Substitutions in a minibinder against a DUF3572 domain-containing protein

A tryptophan, set in a helix among acidic and nonpolar side chains, was the most distinctive residue of this site on the DUF3572 domain-containing protein from Pseudorhodoplanes sp. The binder was a helical miniprotein of 63 residues. All structures and changes in binding here were computed, not measured.

Target sequence: MLLGDLIARFDDAAVATETLMSLQDIALTNQVREAAARQDLTPGELASMAVRMFADTASDEEWVTAIGQMARTPEPGLELLRRSLIWMLAPHPAGCA

Starting binder: PSEFERTVEALSPRSKRIVERIKRRYGGRLSDKTLLGIAEVIAANDDNPEALAFIVDAVEAMA

This is the structural model for those sequences.
Amino acid sequence: MLLGDLIARFDDAAVATETLMSLQDIALTNQVREAAARQDLTPGELASMAVRMFADTASDEEWVTAIGQMARTPEPGLELLRRSLIWMLAPHPAGCA
Amino acid sequence: PSEFERTVEALSPRSKRIVERIKRRYGGRLSDKTLLGIAEVIAANDDNPEALAFIVDAVEAMA
Repeated sequence: MLLGDLIARFDDAAVATETLMSLQDIALTNQVREAAARQDLTPGELASMAVRMFADTASDEEWVTAIGQMARTPEPGLELLRRSLIWMLAPHPAGCA
Repeated sequence: PSEFERTVEALSPRSKRIVERIKRRYGGRLSDKTLLGIAEVIAANDDNPEALAFIVDAVEAMA
């Protein structure tokens, strides 16, 4: 599957919701629910936005790191979503302006 | 030699050809630091052809 196709799948909030439920990371999932509620979004809509923002704003170096992690997993969509959410929600944007 | 050159020297011949092609095609669009990162990711997956194919496709989408 091409990376561009993978990113585009997350434009569908239903796909983003299913992927979010598959993360098995309760702390991250709760952070997403809380952040989504604050922004008047569903968790799936927030997840979709996180992937879009990562795709549009992440540095080439962050992308290379993400590509490497995705290459080592049978579920690259989960890894992309996890990294995008951590990127958006966490206070540690290493290497960003 | 540079970190990039050391990384490339350690690769299998197939992976080395992949990295050299990426550098030739995309070296003008990607920073040297990004090229080193790509070479390191390829090196970490040198034994996995499916991972290498994914990495190549993803780099092309990124560039």

At the start, binder helix 3 lay against target Asp60, Glu61, Val64 and Gly68. Helix 4 covered the tryptophan, Trp63, along with target Leu2, Leu3, Val64, Ile67, Met70 and Ala71. Each step made one substitution in the template, meaning the best design up to that point.

1. Leu30Phe changed a binder loop residue that only grazed target Asp60. The predicted call was enhanced binding, and this variant became the template. The ring rested against Asp60, binder Arg29 gained a salt bridge to that aspartate, and binder Met62 traded target Val64 for Ile67. The larger side chain probably helped seat this edge of the interface.

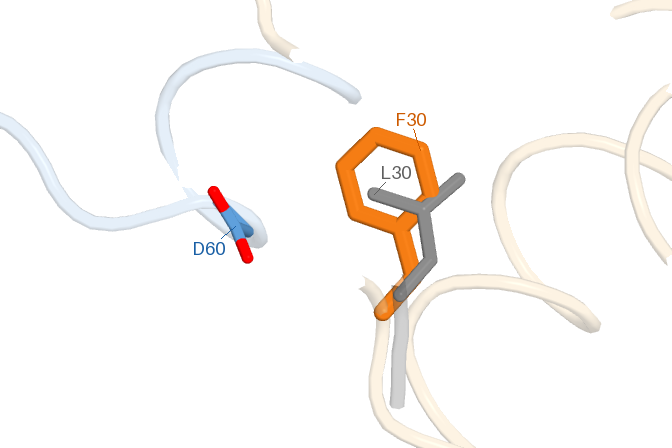
Leu30Phe beside target Asp60, with the old side chain gray, the new one orange and target residues blue. Each close-up shows one of several predicted models, with close polar atoms joined by dashes; the text counts only contacts that most of the models share.

2. Met62His replaced a helix 4 residue lying against target Asp60, Trp63 and Ile67. Predicted binding came out weaker than for the template. Histidine kept Trp63 and hydrogen-bonded to Asp60 but lost Ile67, suggesting that the polar bond did not repay the lost nonpolar contact.

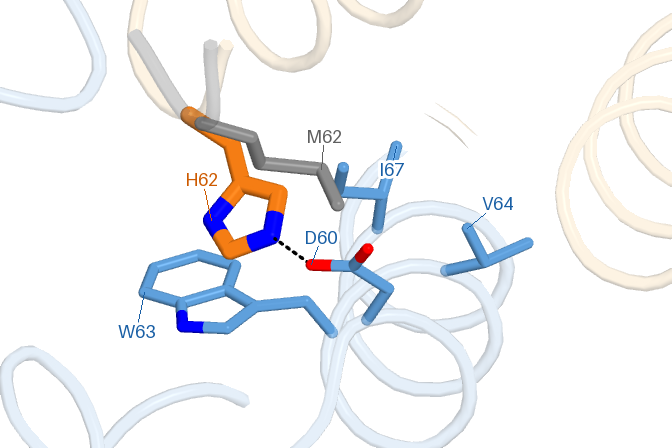
Met62His with target Asp60, Trp63, Val64 and Ile67.

3. Ile55Glu put an acid where helix 4 met target Ile67 and Ala71. With it in place, the binder was expected to hold far more loosely. No reliable bound arrangement emerged, plausibly because burying a charge against nonpolar side chains is costly.

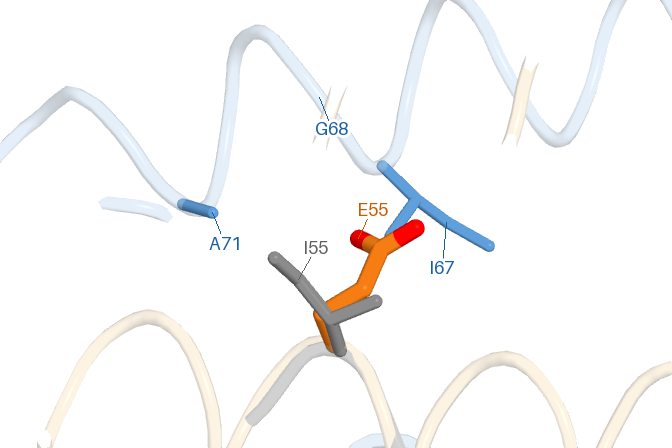
Ile55Glu with target Ile67, Gly68 and Ala71.

4. Phe54Tyr added a hydroxyl to the helix 4 ring touching target Met70 and Ala71. The prediction was reduced binding. Tyrosine kept both partners, so the contacts did not explain the loss, though a hydroxyl may be poorly accommodated on this greasy patch.

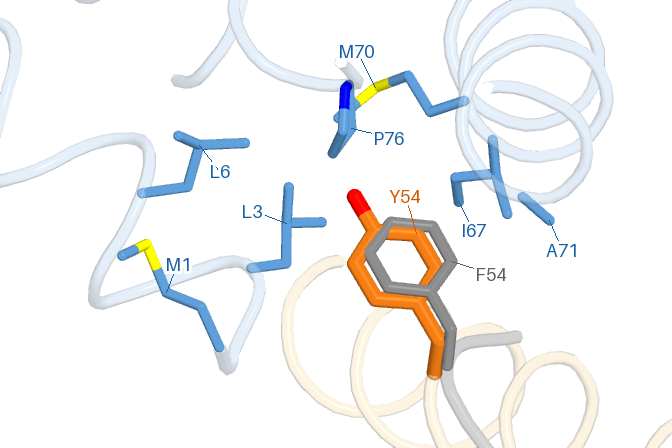
Phe54Tyr among target residues including Leu3, Ile67, Met70, Ala71 and Pro76.

5. Asp57Glu lengthened a helix 4 acid that leaned on target Leu2 and hydrogen-bonded to the Leu3 backbone. Computed binding came out about equal, and the template kept aspartate. Glutamate retained Leu2 without the hydrogen bond, while binder Ala51 picked up target Ala71, perhaps offsetting that loss.

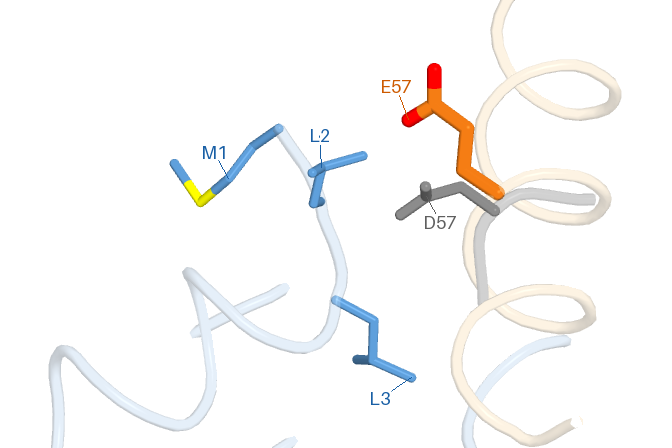
Asp57Glu with target Met1, Leu2 and Leu3.

6. Val41Trp enlarged the helix 3 residue sitting over target Gly68. Once it was introduced, the binder was modelled as binding much more loosely. Tryptophan reached target Val64, Gly68 and Arg72 and hydrogen-bonded to the Val64 backbone. Glycine lets a neighboring helix come close, so the bulk may have disturbed that fit despite the added contacts.

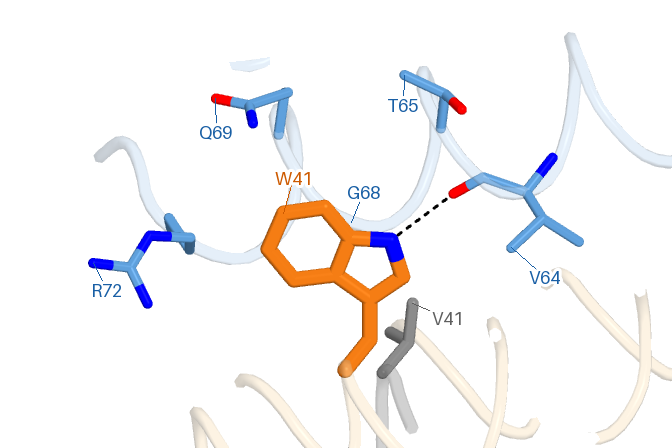
Val41Trp with target Val64, Thr65, Gly68, Gln69 and Arg72.

7. Met62Asn put a short amide in place of the binder methionine spanning target Asp60, Trp63 and Ile67. The predicted call was sharply reduced binding, and the complex could not be placed with confidence. Taken with histidine, this suggested that the position needed nonpolar reach.

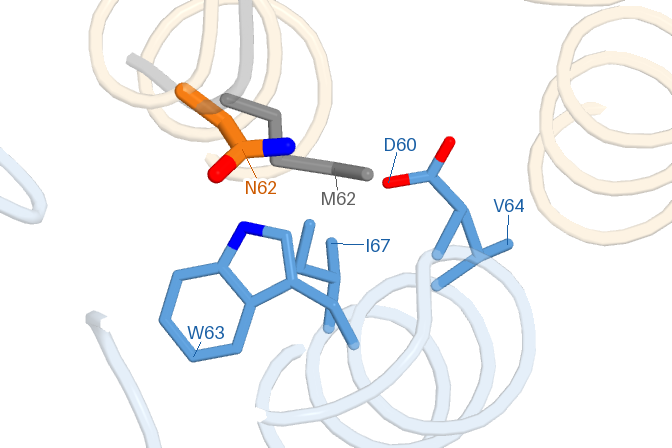
Met62Asn with target Asp60, Trp63, Val64 and Ile67.

8. Ile55Met removed the branching from the binder side chain against target Ile67 and Ala71. Predicted binding came out far weaker than for the template. Methionine held Ala71 but lost Ile67, although binder Met62 gained target Val64. With glutamate also disfavored, the position apparently needed isoleucine's shape as well as its hydrophobicity.

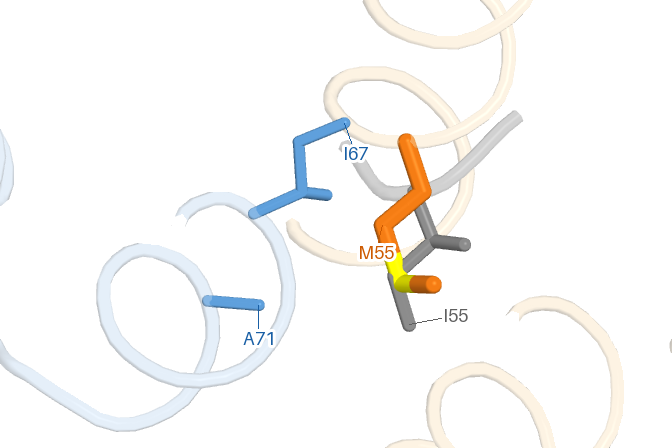
Ile55Met with target Ile67 and Ala71.

9. Ile38Asn made the helix 3 residue resting on target Val64 polar. The resulting binder was expected to bind far more loosely. Its placement on the target was uncertain, but an amide would likely give up water there without finding a hydrogen-bond partner on valine's side chain.

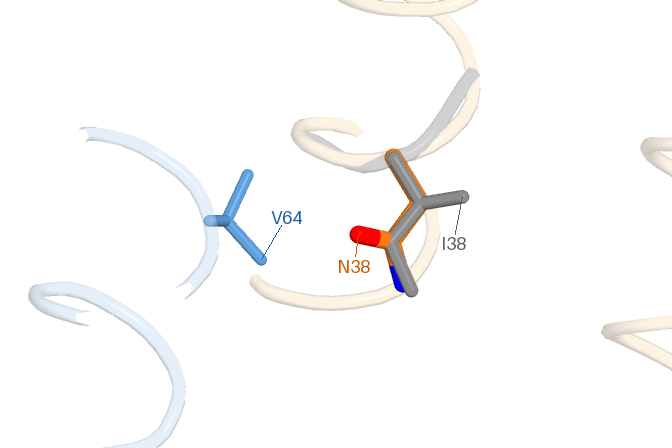
Ile38Asn beside target Val64, with the variant laid onto the earlier design's pose.

10. Ala44Gln extended a helix 3 residue that just brushed target Arg72. The prediction was essentially no effect on binding, so alanine stayed. Glutamine hardly engaged Arg72 either, consistent with a rim position that had room to spare.

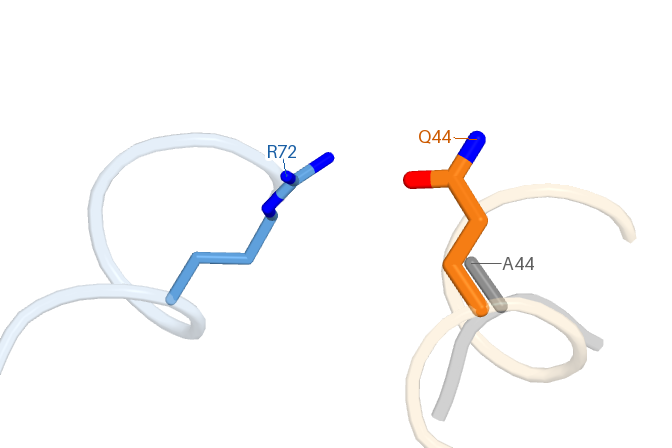
Ala44Gln beside target Arg72.

11. Thr34His placed a ring where helix 3 pressed against target Asp60. Modelled binding came out much weaker than for the template. There was no dependable complex to inspect, though histidine may have been too large for the space threonine occupied.

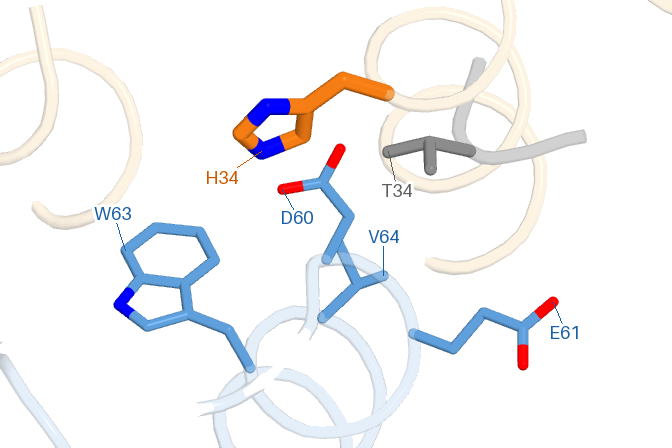
Thr34His with target Asp60, Glu61, Trp63 and Val64.

12. Phe30Arg swapped the binder loop ring lying on target Asp60 for a positive side chain. With arginine there, the binder was predicted to hold far more loosely. Arg30 touched Asp60 and formed a salt bridge with it, but binder Arg29 lost its own. The adjacent arginines probably competed for one acid, so the ring was given up for little in return.

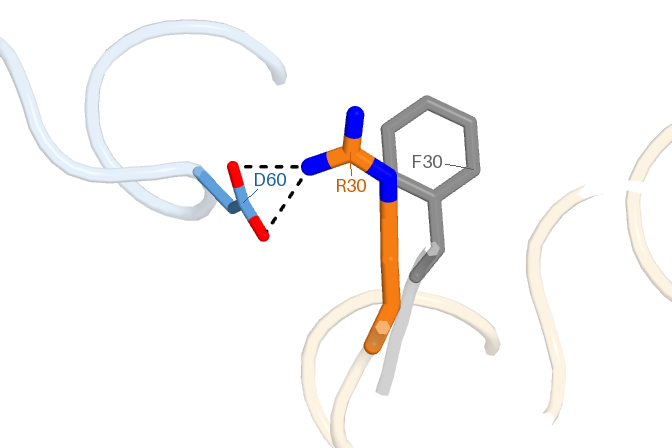
Phe30Arg beside target Asp60.

13. Ala61Phe enlarged a helix 4 residue that scarcely reached target Leu3. The predicted call was enhanced binding, and the variant became the template. The ring contacted target Leu3, Gly4, Ile7 and Trp63, apparently filling a nonpolar hollow between helices. That seemed to outweigh the contacts lost between binder Ile38 and target Val64, and between binder Ala58 and target Leu3.

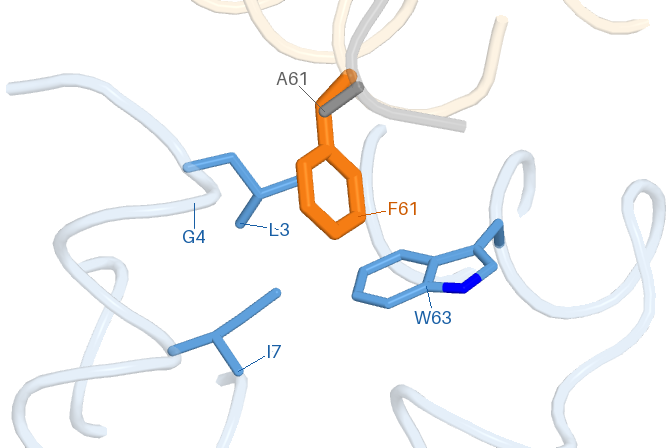
Ala61Phe with target Leu3, Gly4, Ile7 and Trp63.

14. Asn45Tyr altered a helix 3 residue in marginal contact with target Ala71 and Arg72. Computed binding came out weaker than for the template. Tyrosine lay against both and hydrogen-bonded to the target Gly68 backbone, so the contacts alone did not account for the decline.

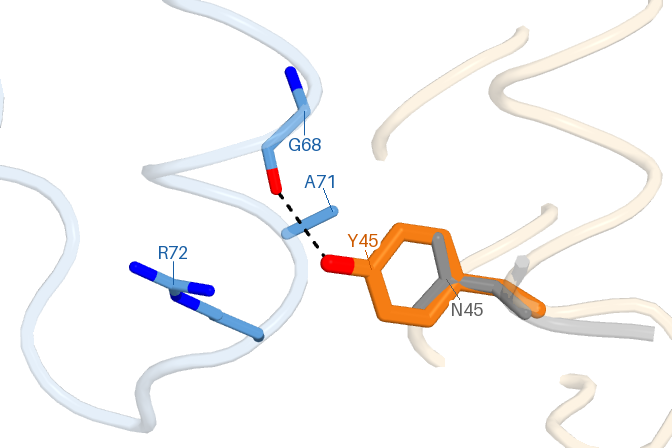
Asn45Tyr with target Gly68, Ala71 and Arg72.

15. Phe54Ile replaced the binder ring on target Met70 and Ala71 with a branched chain. After this substitution, the binder was expected to bind more loosely. Isoleucine kept Met70 but exchanged Ala71 for Pro76. Binder Asp57 and Phe61 gained contact with target Leu3 and Ala55, respectively, while binder Lys33 and Met62 lost their packing against target Glu61 and Ile67. The changed shape may have shifted the whole binder.

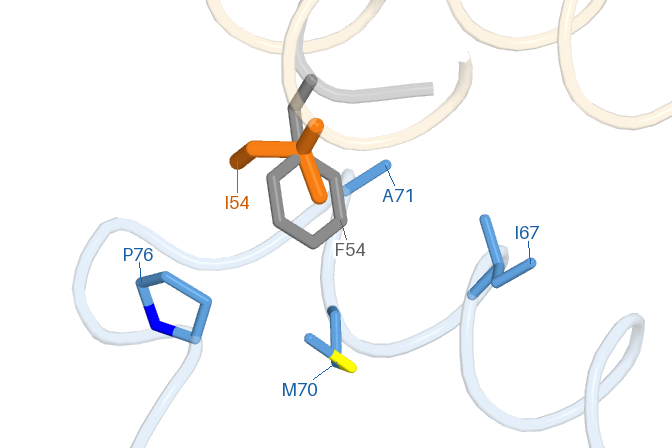
Phe54Ile with target Ile67, Met70, Ala71 and Pro76.

16. Asp57Ile removed the binder carboxylate that sat by target Leu2 and bonded to the Leu3 backbone. The prediction was reduced binding. Isoleucine kept only the Leu2 contact. Glutamate had lost the same hydrogen bond with little consequence, so charge or polarity probably mattered more than that bond.

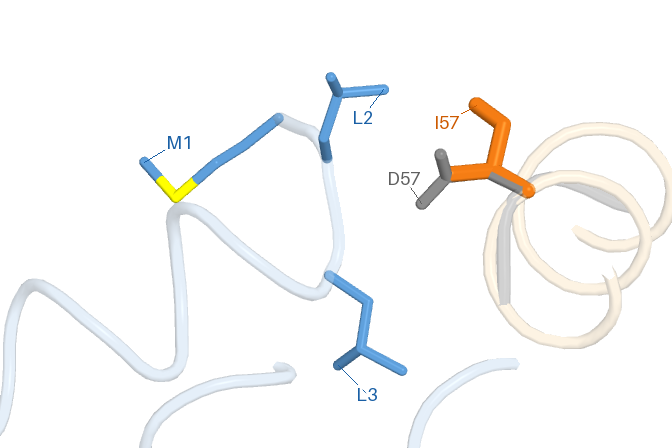
Asp57Ile with target Met1, Leu2 and Leu3.

17. Pro1Gln changed the binder's first residue, which had no persistent contact with the target. Predicted binding came out stronger than for the template, and the substitution was carried forward. Glutamine made no lasting contact either, leaving the gain unexplained by the interface.

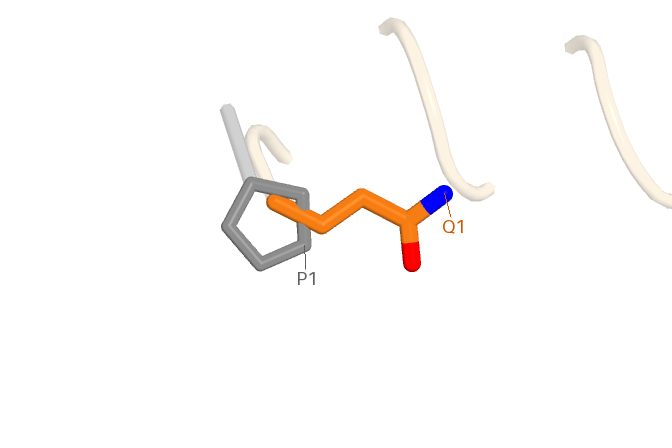
Pro1Gln, with no target residue near enough to draw.

18. Asn45Glu added a charge at a helix 3 position that by then only skimmed target Ala71. The binder was modelled as binding about as before, and the template kept asparagine. Glutamate only grazed target Ala71 and Arg72, and the absence of a salt bridge may explain why the charge added nothing.

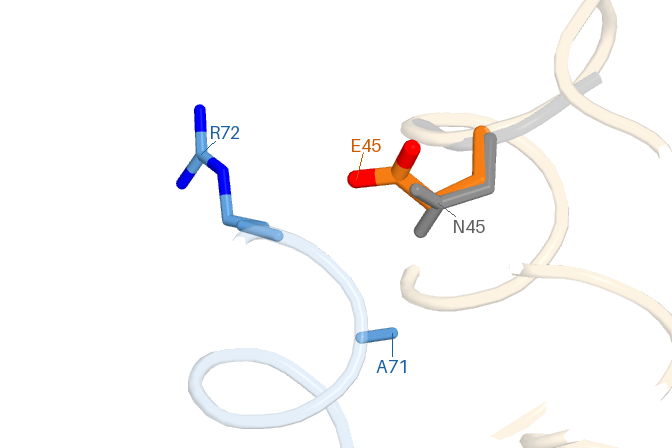
Asn45Glu with target Ala71 and Arg72.

The best design came from step 17 and combined Leu30Phe, Ala61Phe and Pro1Gln. Its predicted binding was far better than that of the starting binder, and its interface was modelled with confidence.

Final binder: QSEFERTVEALSPRSKRIVERIKRRYGGRFSDKTLLGIAEVIAANDDNPEALAFIVDAVEFMA

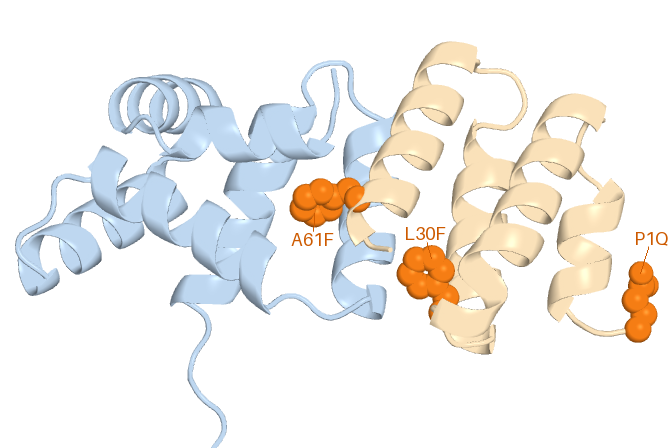
The final complex, with the target pale blue, the binder pale orange and the side chains that differ from the start as orange spheres.

For this target, the predictions favored a closely fitted nonpolar face on binder helix 4. That meant phenylalanine at 54 against target Met70 and Ala71, isoleucine at 55 against Ile67 and Ala71, an aromatic ring at 61 among Leu3, Gly4, Ile7 and Trp63, and methionine at 62 across Trp63 and Ile67. On binder helix 3, they favored compact Thr34 and Val41, and nonpolar Ile38, although its contact with target Val64 did not persist.

Around that core, the favored binder met target Asp60 with the Arg29 salt bridge and the Phe30 ring, paired Lys33 with target Glu61, and kept an acid at 57 near the target's N-terminus. The predictions argued against polar substitutions at binder positions 38, 54, 55 and 62, reshaping 54 or 55 even with nonpolar residues, rings at 34, 41 and 45, and a second arginine at 30. A new hydrogen bond or salt bridge was not enough by itself to improve predicted binding.